# Fitting an antibody to a bacterial sorting domain

The starting design is an antibody Fv set against the Por secretion system C-terminal sorting domain-containing protein of Reichenbachiella agariperforans, possibly just one domain of it. Every complex here is a computer model, so structures and binding outcomes are predictions rather than measurements.

Target: MTAEDGVTIQDWLVTVTVEAEEVLSTSEEVAWSFYPNPVHDILKVKSLKEVTVYVMDLNGHQVLSAQKGTALELDVSGLGQGVYLLIVQDDKRIVSHKIVKEN

Starting design: VH: QVQLQESGAEVMKPGASVKISCKATGYTFTDGSMEWVKQRPGHGLEWIGEIIPKKGRPYYNEKFKGKATFTADTSSNTAYMQLSSLTSEDSAVYYCAREKEDIFYWGQGTTLTVSS VL: DIELTQSPATLSVTPGDSVSLSCRASQSINRFLHWYQQKSHESPRLLIKYANTLASGIPSRFSGSGSGTDFTLSINSVETEDFGMYFCQQDGNRPYTFGGGTKLEIK

Here is the predicted structure of the unmutated complex.
């Protein structure tokens, strides 16, 4: 247990969740798709417009370098099993998606 | 120059198994995924599934679970699909295809005939 | 699974005619729909990606439109080399699925 132990991490997670919901514009016209979910090794992200994507853990830490493009293959094989957030940003909005990593 | 070379046509008896190969040249085999597609005469195309050669992880269309098995050999840059317990419904042309970004590269197809 | 329904099944035309081929998805797939041409004894050839983007090297007489569930491939002034099968395909969700095809044949 680090200095960012359960108490601090829990407070951060609550803050991130609230901000993600406030930033998320629930739009039926989200112009991207991602699969598989659950994912073992490679998460495919396809988008009509160029997007920037990255992956955060539930502690709010970015766990993959940001990638930009319209057809992305994210190598998540180095991530531990668990729940993560896929953050997708285009020129209009930032949207958070829950993904499940399985070994 | 990306090329996918499939193994030759096969004639098999019902109940047998067959292994179709797809040799990749002209690109880094571990970069991206390999798709498998079935086409029966007079029918459309059916996606069987894919394999990610870098990790060896297959993903199957539920319709083909138990029928198809994917493997990949990164030392020979070759993907394989085995079809088991063959029936006349398995008679078709089988394609491998590479998807990378906005470019799709198809093999030439392997004709499988299952006949008594 | 997302079903793609193509119509008509066969379209008989004279070179020079303009035609439209329909593909309808059973649920919304945004614009994650692609169009392929397949000539006899050949592998499929990509024509249109993401519903409306012309693939590299494809003549401009081909165009695509639509989003959501209804998609159209249009060919202005059909040429003799255009006869063959046309398929739509979606990759917005797994499993990937294909339409049943439209045969474009000479009248």

Numbering runs sequentially along each chain, without an antibody numbering scheme.

The Fv sits over two lysines on a target strand. Heavy E50 forms a salt bridge with target K44, while heavy E99 and light D91 pair with target K46. To one side, heavy CDR-H2 meets target H40, D41 and I42. To the other, light F32 lies across target A31 to S33 and K46 to L48. Light R94 and Y96 rest against target Y35.

Each variant is compared with the parent sequence, meaning the best design so far.

## 1. Light Y96R

Light Y96, in CDR-L3, leans on target Y35 and hydrogen-bonds to it. What happens with arginine there?

The variant is expected to bind about as well, and the parent sequence stays. The arginine loses the Y35 contacts and brings positive charge near target K44 and K46. New bonds, from heavy R98 to target E73 and light D91 to target Y35, may compensate.

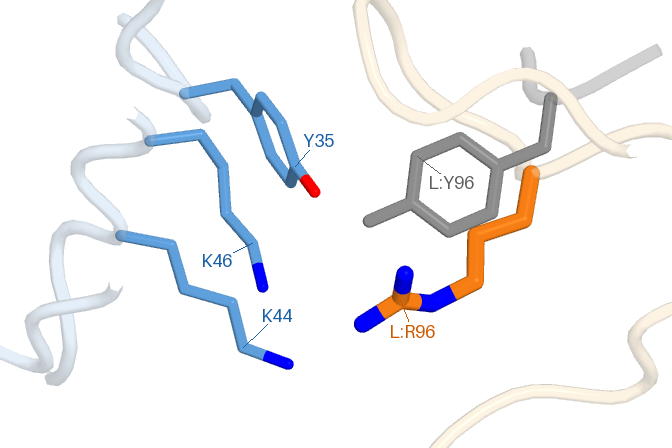
Light Y96R with target Y35, K44 and K46, showing the old side chain in gray, the new in orange and the target in blue. The close-ups each come from a single predicted structure, whose polar contacts are dashed; the text counts only contacts that most of the models share.

## 2. Heavy D31E and S33V

In CDR-H1, heavy D31 has no steady contact, while heavy S33 hydrogen-bonds to target K44. How do a longer acid and a nonpolar valine fare together?

The result is expected to be a stronger binder, and both edits enter the parent sequence. Heavy V33 nestles against target I42 and K44, while heavy E31 just grazes target E73. Heavy R98 now pairs with target E73, heavy D102 hydrogen-bonds to target T70, and light Y50 reaches target S47, although heavy K55 loses its bond to target S77. Better nonpolar packing is plausible, but neither edit can be credited alone.

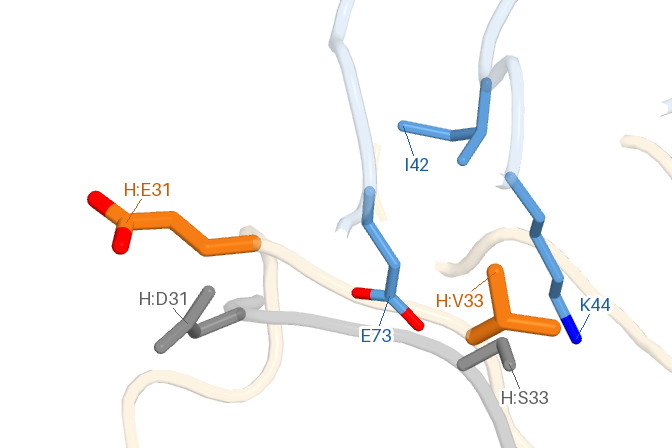
Heavy S33V and D31E with target I42, K44 and E73, the two designs superimposed.

## 3. Heavy G32L

Heavy G32, in CDR-H1, only brushes target E73. What does leucine do in its place?

It is expected to make a much weaker binder and is dropped. The model finds no reliable placement for the Fv. Perhaps space is tight, or the loop needs a backbone shape that glycine allows.

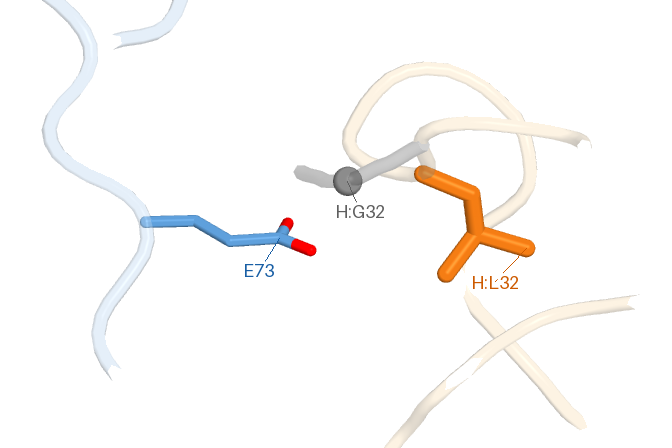
Heavy G32L beside target E73.

## 4. Heavy D102Y

Heavy D102, in CDR-H3, touches and hydrogen-bonds to target T70, on a loop. How does tyrosine compare?

A far weaker binder is expected, so aspartate stays. With the binding arrangement now uncertain, we can only infer that the ring is too bulky for this short polar contact.

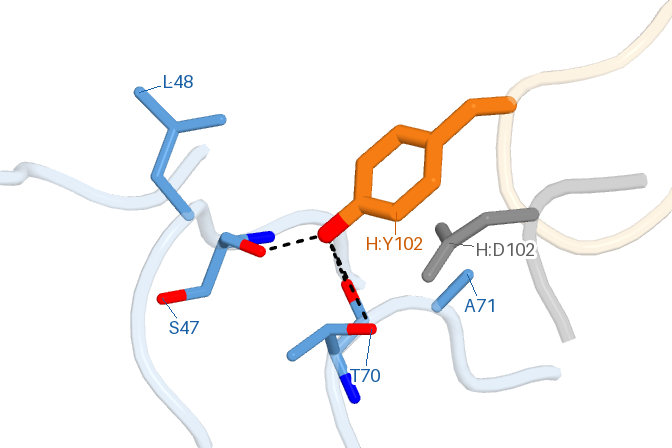
Heavy D102Y with target S47, L48, T70 and A71.

## 5. Heavy D102E

Glutamate keeps the charge of heavy D102 and adds one carbon. What does that mean for a residue bonded to target T70?

This variant is also expected to be a much weaker binder, with no dependable docked structure, and is set aside. Both replacements are longer than aspartate, suggesting that reach matters and charge alone is insufficient.

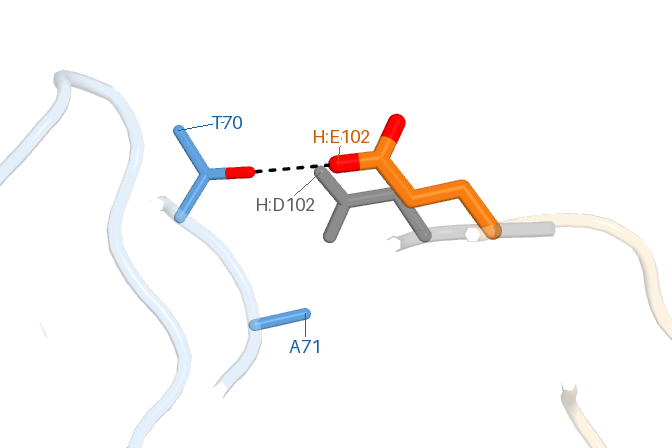
Heavy D102E near target T70 and A71.

## 6. Heavy V33F and light R31N

Heavy V33 contacts target I42 and K44, and light R31, in CDR-L1, lies against target L48. What follows from enlarging the first and shortening the second?

The pair is expected to give a far weaker binder, and neither edit is kept. No convincing complex emerges. The phenylalanine may crowd the target, but this variant cannot separate the two edits.

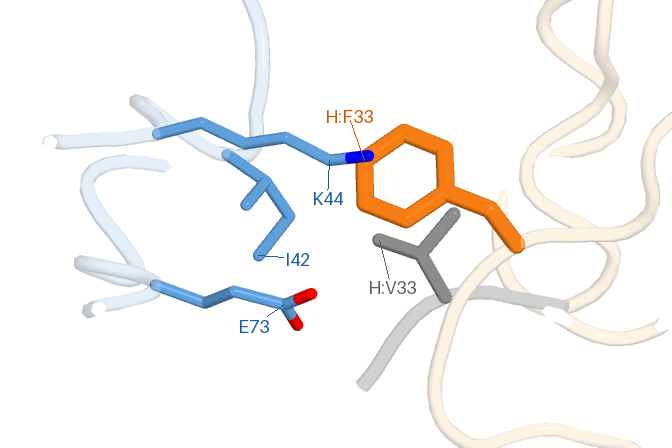
Heavy V33F with target I42, K44 and E73.

## 7. Light G92L

Light G92, in CDR-L3, hydrogen-bonds through its backbone to target S33. What if it gains a leucine side chain?

We get what is expected to be a stronger binder, and light L92 joins the parent sequence. The backbone bond persists and light F32 loses touch with target S47, so the contacts do not explain the gain. Leucine might steady the loop by limiting its flexibility.

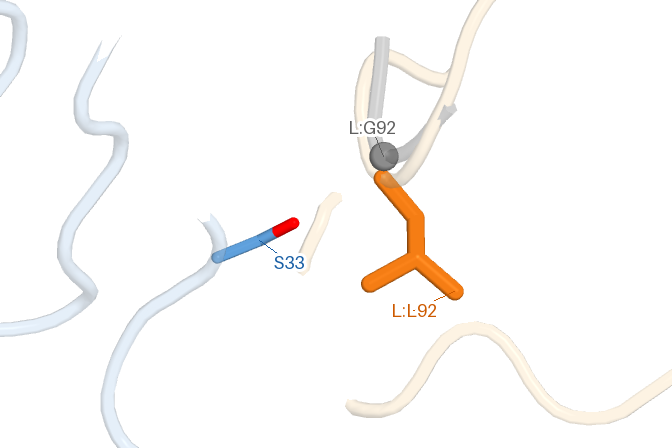
Light G92L beside target S33.

## 8. Light Y50E and D91L

Light Y50, in CDR-L2, lies against target S47 and L48 and hydrogen-bonds to the backbone of target T70. Light D91, in CDR-L3, pairs with target K46 and makes a backbone bond to target Y35. What comes of trading ring for acid, and acid for leucine?

This is expected to be a much weaker binder, and the parent sequence stands. Its position on the target is unresolved. Losing the ring, the salt bridge or both could be responsible.

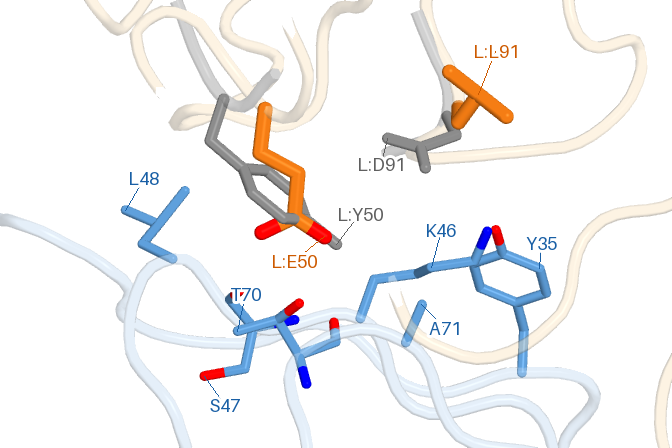
Light Y50E and D91L with target Y35, K46, S47, L48 and T70, the two designs superimposed.

## 9. Heavy E99Y

Heavy E99, in CDR-H3, forms a salt bridge with target K46. Can tyrosine serve there?

The variant is expected to be a far weaker binder and is discarded. It has no trustworthy modelled fit, probably because a neutral ring cannot balance the lysine's charge as a carboxylate does.

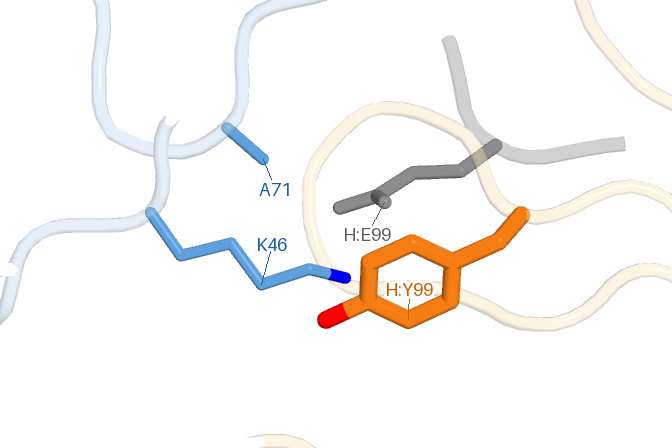
Heavy E99Y with target K46 and A71.

## 10. Heavy R98Y

Heavy R98, next door, pairs with E73 on a target strand. How does tyrosine fare here?

Again a much weaker binder is expected, and arginine remains. The model cannot settle on an arrangement. Losing the salt bridge is one likely cost, though the ring may also disturb the base of CDR-H3.

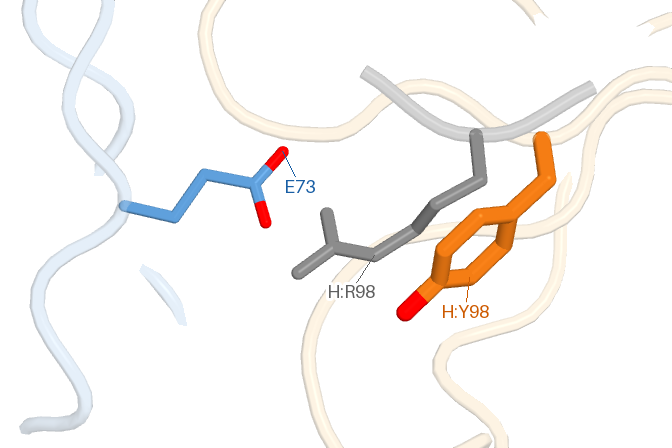
Heavy R98Y beside target E73.

## 11. Heavy R57Q

Heavy R57, in CDR-H2, rests against target H40 and D41 and forms a salt bridge with the latter. What about glutamine, polar but neutral?

Glutamine is expected to yield a far weaker binder and is not adopted. The docking becomes uncertain, suggesting that this target loop favors arginine's charge and reach.

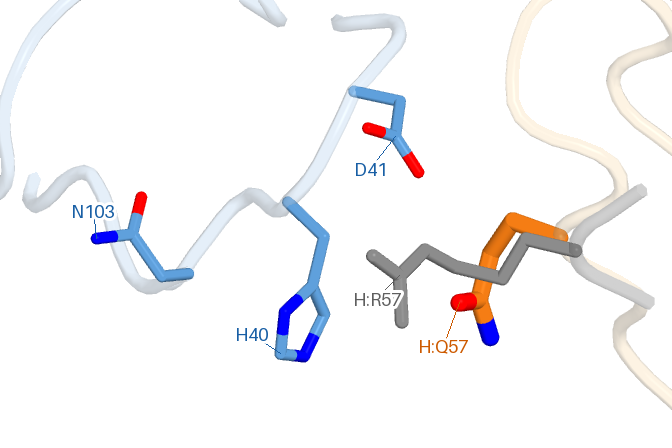
Heavy R57Q with target H40, D41 and N103, the two designs superimposed.

## 12. Light Y50T

Light Y50 spans target S47, L48 and the T70 backbone. What happens with threonine, which keeps a hydroxyl but has no ring?

The expectation is a much weaker binder, so tyrosine stays. No clear binding geometry emerges. Threonine is probably too short to cover the same surface or reach that backbone, and the lost ring may also have hurt variant 8.

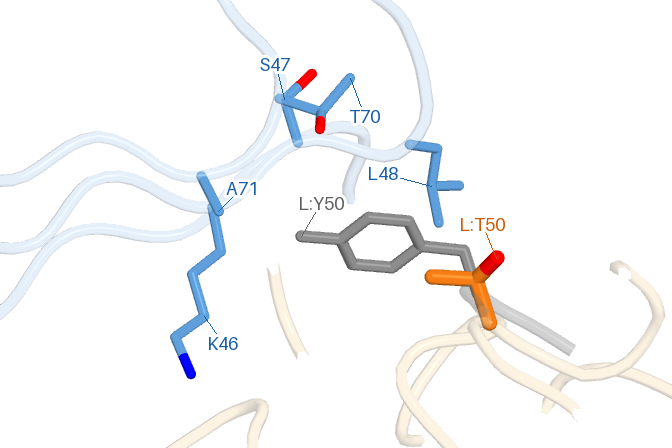
Light Y50T with target K46, S47, L48, T70 and A71.

## 13. Light R31G

Light R31 lies against L48 on a target loop. What if its side chain goes altogether?

This variant is expected to be a stronger binder and becomes the parent sequence. Light G31 hardly meets target L48, so added contact is not the explanation. Glycine may relieve crowding or let CDR-L1 bend more comfortably.

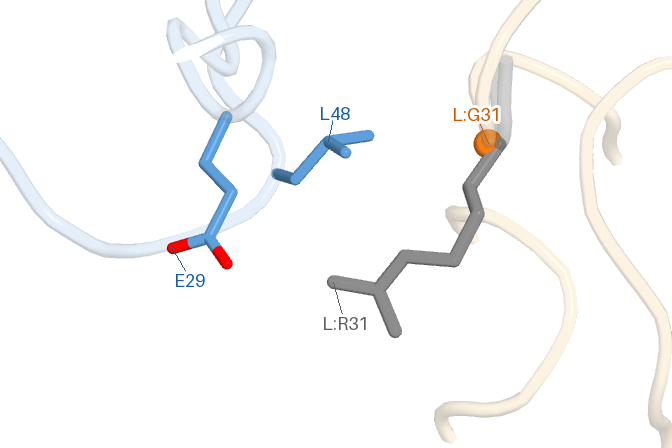
Light R31G with target E29 and L48.

## 14. Heavy V33L

Heavy V33 now sits against target I42, K44 and E73. How does the slightly larger leucine compare?

It is expected to be a weaker binder, and valine is retained. Leucine touches the same residues, so the difference may lie in shape, with compact valine fitting more easily.

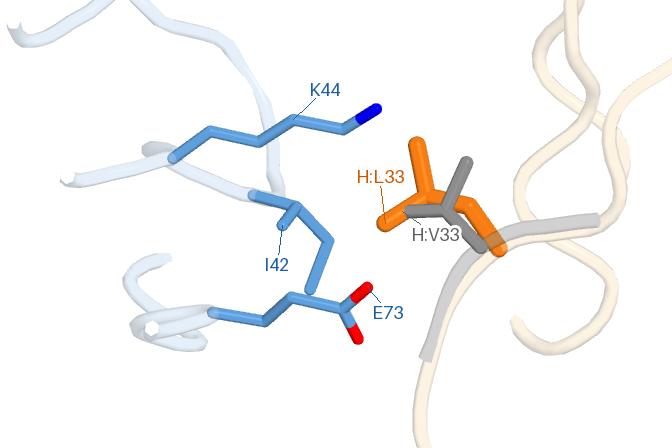
Heavy V33L with target I42, K44 and E73.

## 15. Light R94Y

Light R94, in CDR-L3, leans on target Y35. What does an aromatic ring bring here?

A far weaker binder is expected, and the edit is left behind. The tyrosine touches target Y35, P36 and K44, but heavy V33 loses target I42 and K44, and heavy I52 loses target D41. The ring seems to win local contact by displacing the heavy chain.

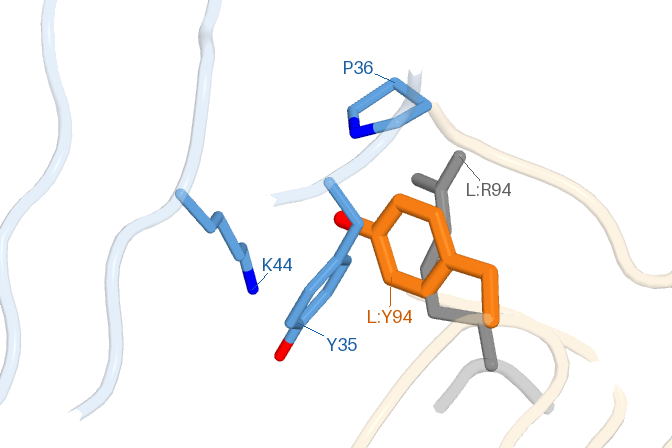
Light R94Y with target Y35, P36 and K44.

## 16. Heavy V33F

Heavy V33 contacts target I42, K44 and E73. What does phenylalanine do without an accompanying edit?

Alone, it is expected to make a much weaker binder, so valine remains. The ring keeps those neighbors, while heavy K55 gains target S77 and heavy Y59 gains target P36. However, heavy I52 leaves target D41, heavy R98 loses its salt bridge to target E73, and heavy D102 loses a bond to the target A71 backbone. Extra bulk probably shifts the interface, and may have contributed in variant 6.

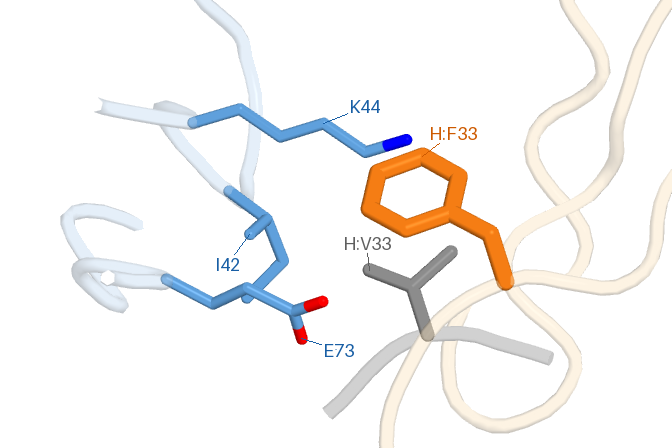
Heavy V33F among target I42, K44 and E73.

## 17. Light G31S

Light G31 only skims target L48. What does a small serine change?

The variant is expected to be a weaker binder, and glycine stays. Serine restores contact with target L48, yet like arginine it trails glycine, hinting that space or backbone freedom matters more here.

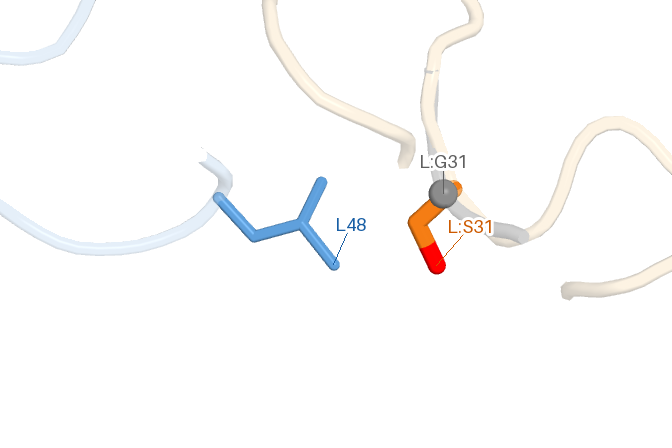
Light G31S beside target L48.

## 18. Heavy K54H and R57L

In CDR-H2, heavy K54 pairs with target D75, while heavy R57 touches target H40 and pairs with target D41. How do histidine and leucine compare?

Together they are expected to give a far weaker binder, and neither is kept. The Fv has no well-defined placement. Both salt bridges are presumably lost, which echoes heavy R57Q but leaves the share of heavy K54H unknown.

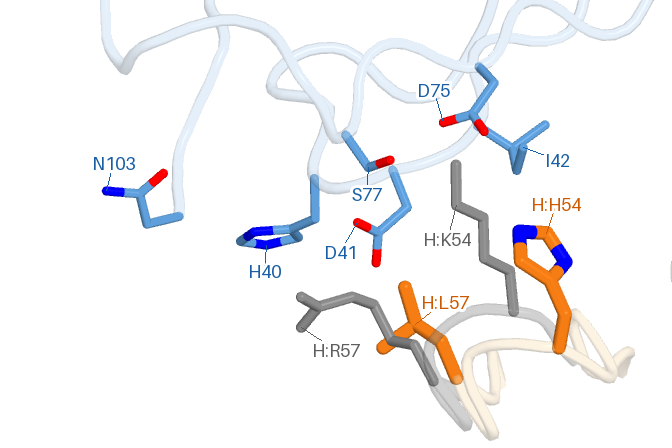
Heavy R57L and K54H with target H40, D41, I42, D75 and S77.

## What this target wants

The best design is variant 13, carrying heavy D31E and S33V with light R31G and G92L. It is expected to be a much stronger binder than the starting design, and its interface is modelled with confidence.

Final design: VH: QVQLQESGAEVMKPGASVKISCKATGYTFTEGVMEWVKQRPGHGLEWIGEIIPKKGRPYYNEKFKGKATFTADTSSNTAYMQLSSLTSEDSAVYYCAREKEDIFYWGQGTTLTVSS VL: DIELTQSPATLSVTPGDSVSLSCRASQSINGFLHWYQQKSHESPRLLIKYANTLASGIPSRFSGSGSGTDFTLSINSVETEDFGMYFCQQDLNRPYTFGGGTKLEIK

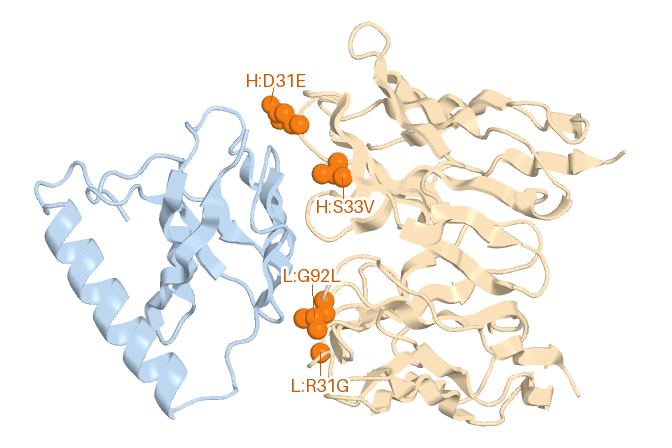
The final complex, with the target pale blue, the binder pale orange and side chains changed from the start as orange spheres.

The predictions favor matched charges. Acids at heavy E35 and E50 meet target K44, and those at heavy E99 and light D91 meet target K46. Basic heavy R57, R98 and K54 answer target D41, E73 and D75, respectively. Single edits support heavy R57, R98 and E99 most directly.

Around these pairs, the predictions favor careful sizing: compact valine at heavy 33 against target I42, short aspartate at heavy 102 beside target T70, and glycine at heavy 32 and light 31. Light 50 suits a tyrosine reaching across target S47, L48 and T70, alongside the broad contact of the unedited light F32. Light 92 does better with leucine than glycine while keeping its backbone bond to target S33. Beside target Y35, light 94 prefers arginine to tyrosine, whereas light 96 accepts either.

The models argue against neutralizing the salt bridges, removing the ring at light 50, enlarging heavy 32, 33 or 102, and adding local contact that pulls the rest of the interface out of place.